The target was a bacterial DUF3293 domain-containing protein.

Target sequence: MMNTIYLNTHFKSEANINDWPNDFAIITAYATTGEYWSEQQNKTADSALEGELKEHFNWVKRITGYSPQSGHSEPGWAVNSDWSQACDIGVQFKQDAIYYVSNNILTVSYCDERRKEVYVGKFLERLTHCGG

Starting nanobody, numbered sequentially along the chain: QVQLVESGGGLVQAGGSLRLSCAASGRTSSIYTMGWFRQAPGKERESVAAITRAFGTTHYADSVKGRFTISRDNSKNTVYLQMNSLKPEDTAVYYCAAEALIYSSGRLTFVYWGQGTQVTVSS

Modelled complex:
């Protein structure tokens, strides 16, 4: 069963992104819920993820996931990978789950053997724009 | 909960070639890196080559660069080690290894090992 905390996630973009692909993933390298990493460990993992994504994909944008209920937030990356590769990237970067957007439909998937797209909502309805 | 089975070892003359295979089964979606280690008698186990699942990025020990090639099949559940220009010092038991992310409330990594396959390079 999908952890319900993942079903409440919203996103912030710090840039006016106007070229969203029809299909893309959202992936973080930050420590997952229930783990504590130092700020340096999170930043190191985040930079490693950014480097791999930019080396292999031509659309990579900064995006932050957050919980409206708790205010907890984690920086991440939007990337034009396919879903299966996004799950594999999630496993490589020790993530429990990744998000995927297909034609504005937002899903979440565990990255491991439990991977299956679980409906979350409409991506654009869950996206806020941090002031410009 | 990952099982690894190696094959392809044997006896070969110096300058020859061998191809090792490693098939993974079980919770293979949790694997993020597969690779090969080797251990010669009286020596510590050493890394030989590795390949990542997500990007196919390879790594090689300096002693085998240019002679060995790691690759994977389309399913990403089998990796191969093509060993060319073999030398007597390549003689060792070769082990397949897989790093996997195992579910918990935190993230845990485990290394799974195969049983090993003997490679003997005669002069």
């Amino acid at each position: 069963m999908m952890n319900t905390i993942y079903l409440n996630t919203h996103f912030k973009s710090e840039a006016n992104i106007n070229d969203w692909p029809n299909d893309f993933a959202i992936i973080t390298a930050y420590a997952t819920t229930g783990e504590y990493w130092s700020e340096q460990q999170n930043k190191t993992a985040d930079s490693a993820l950014e480097g791999e994504l930019k080396e292999h994909f031509n659309w990579v944008k900064r995006i932050t996931g957050y919980s409206p209920q708790s205010g907890h937030s984690e920086p991440g990356w939007a990337v034009n990978s396919d879903w299966s590769q996004a799950c594999d990237i999630g496993v490589q970067f020790k993530q429990d789950a990744i998000y995927y957007v297909s034609n504005n439909i937002l899903t979440v998937s565990y990255c491991d053997e439990r991977r299956k797209e679980v409906y979350v909502g409409k991506f654009l309805e869950r996206l806020t724009h941090c002031g410009g | 909960q990952v099982q690894l089975v190696e094959s392809g070892g044997g006896l070969v003359q110096a300058g020859g070639s061998l191809r090792l295979s490693c098939a993974a089964s079980g919770r293979t979606s949790s694997i993020y890196t597969m690779g090969w280690f080797r251990q010669a008698p009286g020596k510590e186990r050493e890394s030989v080559a590795a390949i990542t699942r997500a990007f196919g990025t390879t790594h090689y020990a300096d002693s085998v660069k240019g002679r060995f090639t790691i690759s994977r099949d389309n399913s990403k559940n089998t990796v191969y080690l093509q060993m060319n220009s073999l030398k007597p010092e390549d003689t060792a038991v070769y082990y397949c290894a897989a790093e996997a992310l195992i579910y918990s409330s935190g993230r845990l990594t485990f290394v799974y090992w195969g049983q090993g396959t003997q490679v003997t390079v005669s002069s």

Every structure and binding effect here came from computation, not measurement.

## Variant 1: S29L

We began in the binder's CDR1 with S29L. The serine lay against target E113 and hydrogen-bonded to it through its backbone. The variant ranked far worse than the starting design. It had no reliable binding pose, so the contacts could not tell us why.

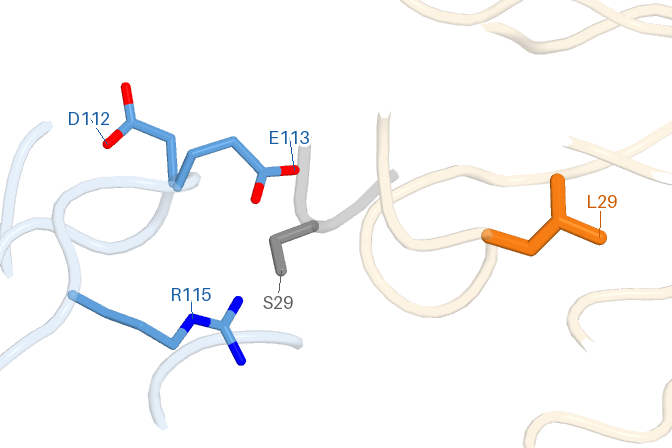
S29L overlaid on the starting pose near target D112, E113 and R115, with the old side chain gray, the new one orange and target residues blue. Dashes in these pictures mark polar contacts in a single prediction; some don't hold up in repeat predictions, and the text doesn't count them.

## Variant 2: S30D, R53W, R107A

Next came S30D, R53W and R107A. S30 only grazed the target, but R53 in CDR2 formed a salt bridge with target D88, and R107 in CDR3 formed one with target E35. The result was a large predicted loss, with no dependable pose. Removing those bridges was a plausible cause, though we could not single out one substitution.

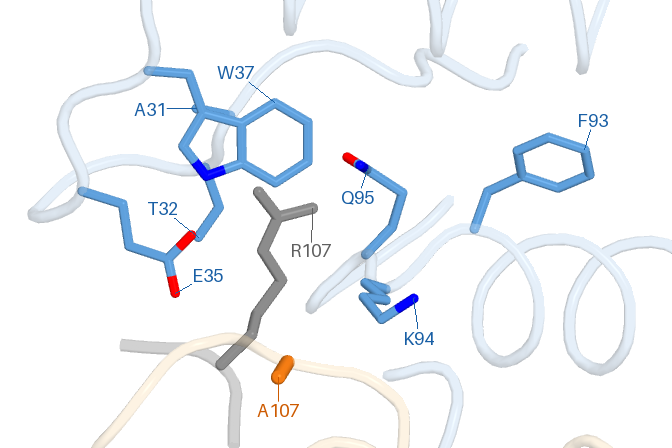
R107A overlaid on the starting pose, near target E35, W37 and K94.

## Variant 3: S29Y, A54M, R107L

This variant combined S29Y, A54M and R107L. S29 and R107 met target E113 and E35, respectively, while A54 nestled against target D88 and I89, its backbone hydrogen-bonded to Q85. This was a much poorer predicted binder, and its placement was uncertain. Crowding or the lost charge might have contributed.

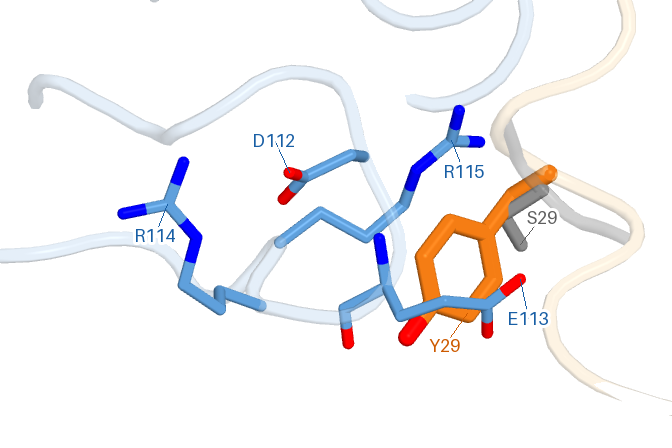
S29Y overlaid on the starting pose, beside target D112 through R115.

## Variant 4: R107Q

What about R107Q alone? Besides pairing with target E35, the arginine lay along A31, T32, W37 and K94 and hydrogen-bonded to the K94 backbone. The substitution was expected to reduce affinity sharply. No trustworthy pose emerged. Glutamine can hydrogen-bond but is shorter and neutral, which suggested that this design relied on arginine's reach or charge.

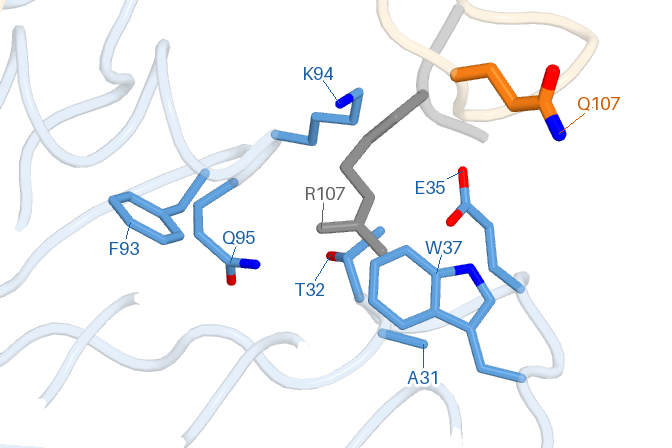
R107Q overlaid on the starting pose, near target A31, T32, E35, W37 and K94.

## Variant 5: L101Y

Also in CDR3, L101Y replaced a leucine that rested on target V91 and K94. It ranked far worse, so the starting design remained the current lead. Perhaps the larger, more polar ring fitted poorly there, but without a credible pose that was a guess.

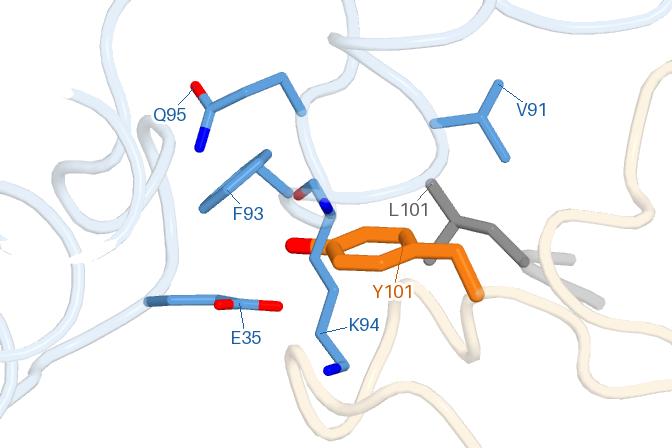
L101Y overlaid on the starting pose, near target V91, F93 and K94.

## Variant 6: S29L, Y32R, Y103R

Here S29L returned alongside Y32R and Y103R. S29 contacted target E113, Y32 in CDR1 leaned on target V91 and Q92, and Y103 in CDR3 just brushed target D96, D112 and R114. The combination ranked better and became the current lead.

L29 kept the backbone bond to target E113 and also reached R115. R32 added a hydrogen bond to the target's Q92 backbone. R103 formed a salt bridge with target D96 and hydrogen-bonded to the backbone of K94 and Q95. There were apparent costs: the new arginines approached the positive target residues K94 and R114, and framework K76 lost its salt bridge with target D88. Since S29L alone had fared badly, one or both arginines probably changed how the leucine was accommodated.

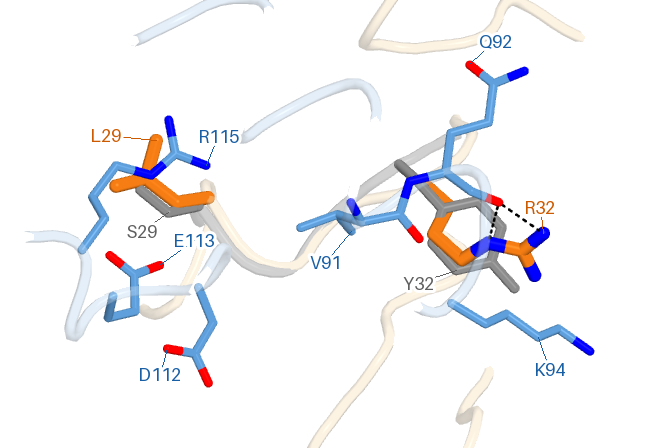
S29L and Y32R, with target V91, Q92, K94, E113 and R115.

## Variant 7: A100R

On that background, A100R changed a CDR3 alanine that had no lasting contact with the target. The outcome was a predicted loss, and the substitution was dropped. The arginine found no steady partner either, and although binder F55 picked up target L53, the contacts did not explain the decline.

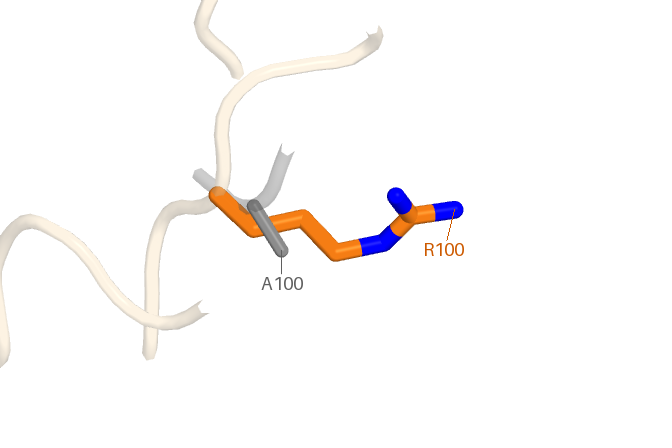
A100R, with no target residue near enough to be drawn.

## Variant 8: T52I

Over in CDR2, T52I replaced a threonine that only skimmed target Q92. This substitution was expected to enhance affinity, and it joined the current lead.

Isoleucine settled against Q92, probably because its larger nonpolar side chain filled the space better. Elsewhere, binder F55 traded target Q92 for F57, binder K76 regained its bridge to D88, and binder L108 met K94, so the benefit may have been spread across the interface.

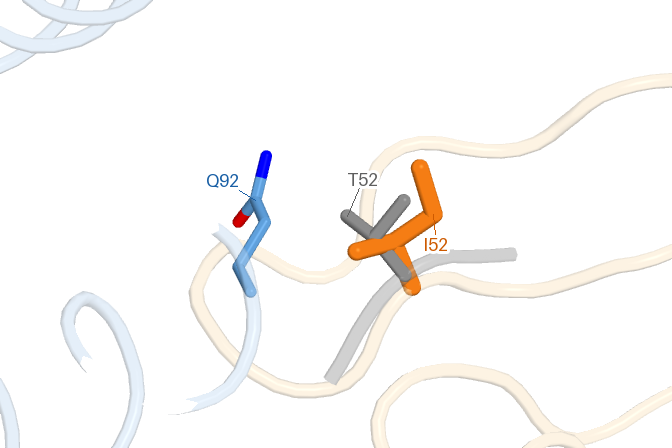
T52I beside target Q92.

## Variant 9: L29T, I31Y, A54S

Then came L29T, I31Y and A54S. L29 lay against target E113 and R115, I31 had only glancing contact with target V91, and A54 sat on the target helix at Q85, D88 and I89. The variant was a far poorer predicted binder than the current lead and could not be placed reliably. Added polarity at 29 or 54, or bulk at 31, might have disturbed the fit.

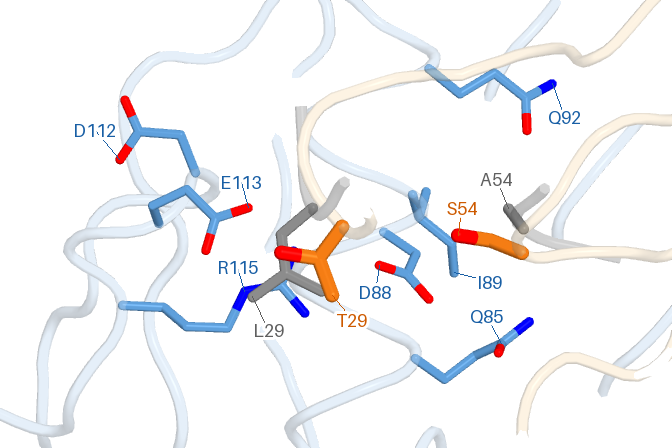
L29T and A54S overlaid on the current lead's pose, near target Q85, D88, I89, E113 and R115.

## Variant 10: L29N, R32T, R103D

The substitutions here were L29N, R32T and R103D. In the current lead, L29 touched target E113 and R115, and R32 held target Q92. R103 no longer bridged to target D96 but still sat near R114. A large predicted loss followed.

The nanobody shifted. N29 touched target E113 without the backbone bond, T32 moved onto target D88 and V91, and D103 had no stable partner. Binder R53 lost its packing against target D88 and approached the like-charged R115. The loss seemed to reflect this broad rearrangement, which we could not pin on one substitution.

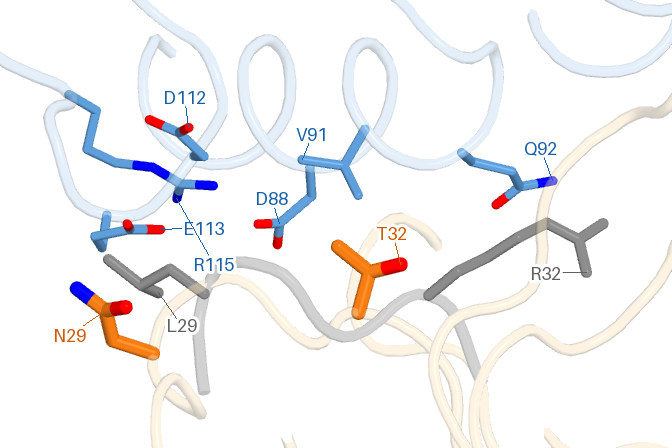
L29N and R32T, with target D88, V91, Q92, E113 and R115.

## Variant 11: I31T, R32K, F55L

This variant carried I31T, R32K and F55L. I31 grazed target V91, R32 bonded to the target's Q92 backbone, and F55 spread across target E52, H56, F57, Q85 and I89. Together the changes were predicted to destabilize the complex greatly, and no clear pose remained. Leucine lacks the flat ring and lysine the branched hydrogen-bonding tip, and either difference could have mattered.

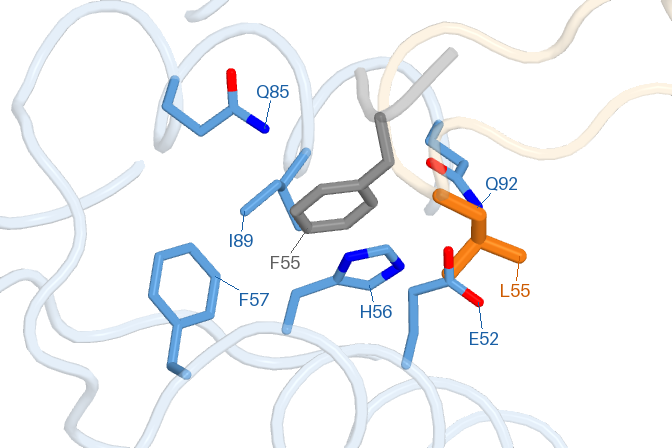
F55L overlaid on the current lead's pose, among target E52, H56, F57 and I89.

## Variant 12: R32F

R32F changed only the arginine that lay against target Q92 and bonded to its backbone. It ranked far worse, with no convincing pose. Phenylalanine's side chain cannot donate a hydrogen bond, so losing that polar link was a reasonable explanation.

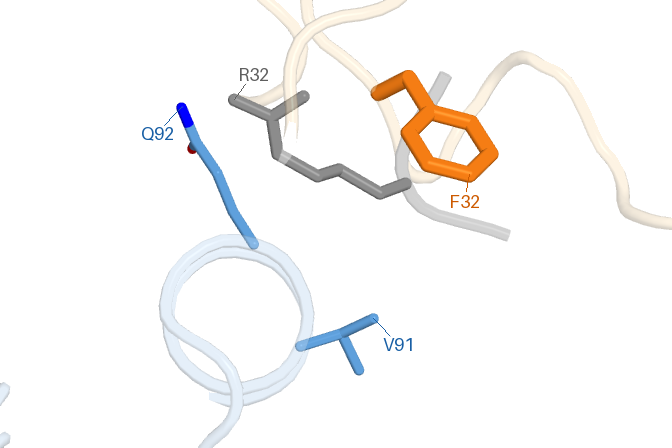
R32F beside target V91 and Q92.

## Variant 13: R27K, L29R, F55H

Next we had R27K, L29R and F55H. R27 and L29 both rested on target E113, with L29 also touching R115, while F55 covered the target patch around H56 and I89. Predicted affinity fell steeply, and the pose was unresolved. Arginine at 29 might have been repelled by R115, or the more polar histidine might have suited that patch poorly.

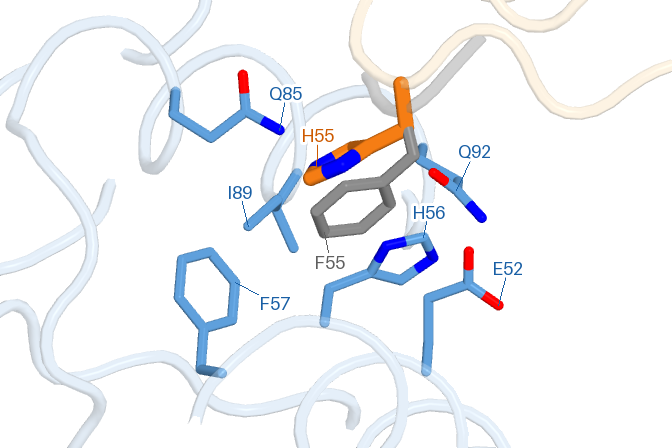
F55H overlaid on the current lead's pose, among target E52, H56, F57 and I89.

## Variant 14: R27H, F55N, G106E

R27H and F55N altered those same contacts at target E113 and around H56, while G106E replaced a CDR3 glycine lightly touching target E35 and K94. This was a much poorer predicted binder. With no reliable pose, we could only suspect the missing aromatic ring, or a new negative charge near E35.

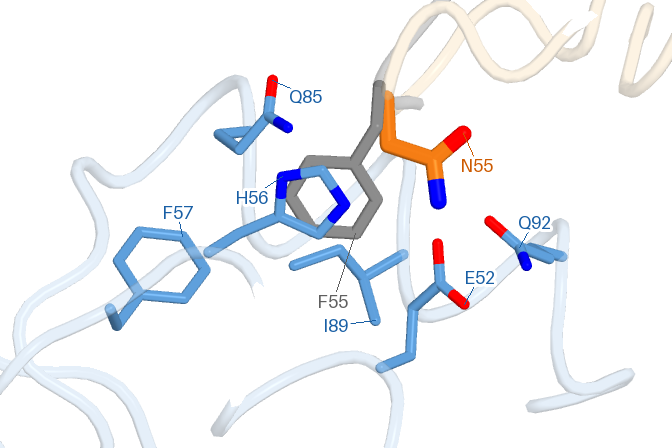
F55N overlaid on the current lead's pose, among target E52, H56, F57 and I89.

## Variant 15: S30G, A100R, I102T

A100R reappeared, now with S30G and I102T. S30 brushed target V91, D112 and E113, and neither A100 nor I102 held a steady contact. The set was predicted to stabilize the complex relative to the current lead, and it was kept.

This time R100 formed salt bridges with target D112 and E113, while G30 and T102 gained no contacts. Binder T28 and L29 lost their backbone bonds to E113, and L29 made one to target R115. Perhaps the flexible glycine let CDR1 adjust and admit the arginine, but neither companion substitution was tested alone.

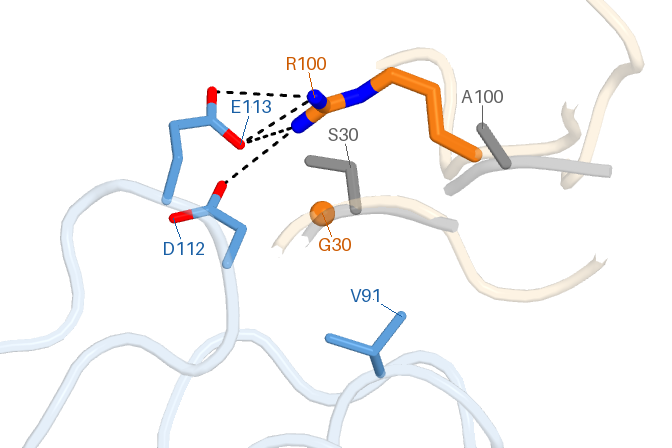
S30G and A100R, with target V91, D112 and E113.

## What the predictions favored

That variant was the best overall and ranked far better than the start. It carried S29L, S30G, Y32R, T52I, A100R, I102T and Y103R.

Final sequence: QVQLVESGGGLVQAGGSLRLSCAASGRTLGIRTMGWFRQAPGKERESVAAIIRAFGTTHYADSVKGRFTISRDNSKNTVYLQMNSLKPEDTAVYYCAAERLTRSSGRLTFVYWGQGTQVTVSS

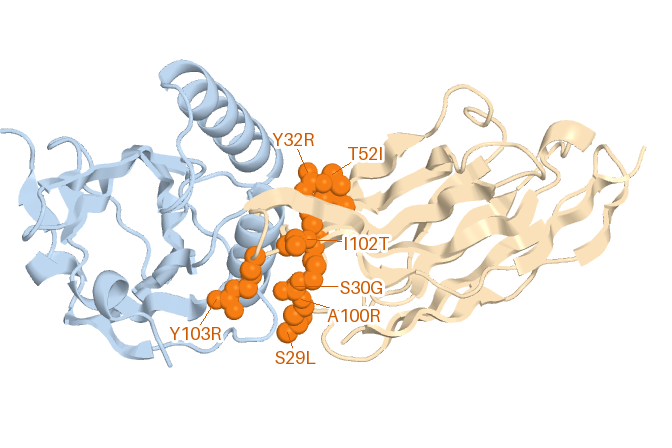
The final complex, with the target pale blue, the binder pale orange and side chains that differ from the start as orange spheres.

So what did this target want? Along its helices, the predictions favored a hydrogen-bonding arginine at binder position 32 and a nonpolar isoleucine at 52, both against target Q92. The best design also kept positive R53 and K76 opposite target D88, a small A54, and aromatic F55 against target H56, F57 and I89, although none of these was varied alone.

At the target's D112 to R115 loop, the predictions favored leucine at binder position 29 and arginine at 100, but only with their companion substitutions, since each was a predicted loss by itself. They argued against F32, Y101 and Q107 in the binder and, less directly, against smaller or more polar replacements for F55. Every variant that removed an arginine at 32, 53 or 107 ranked far worse.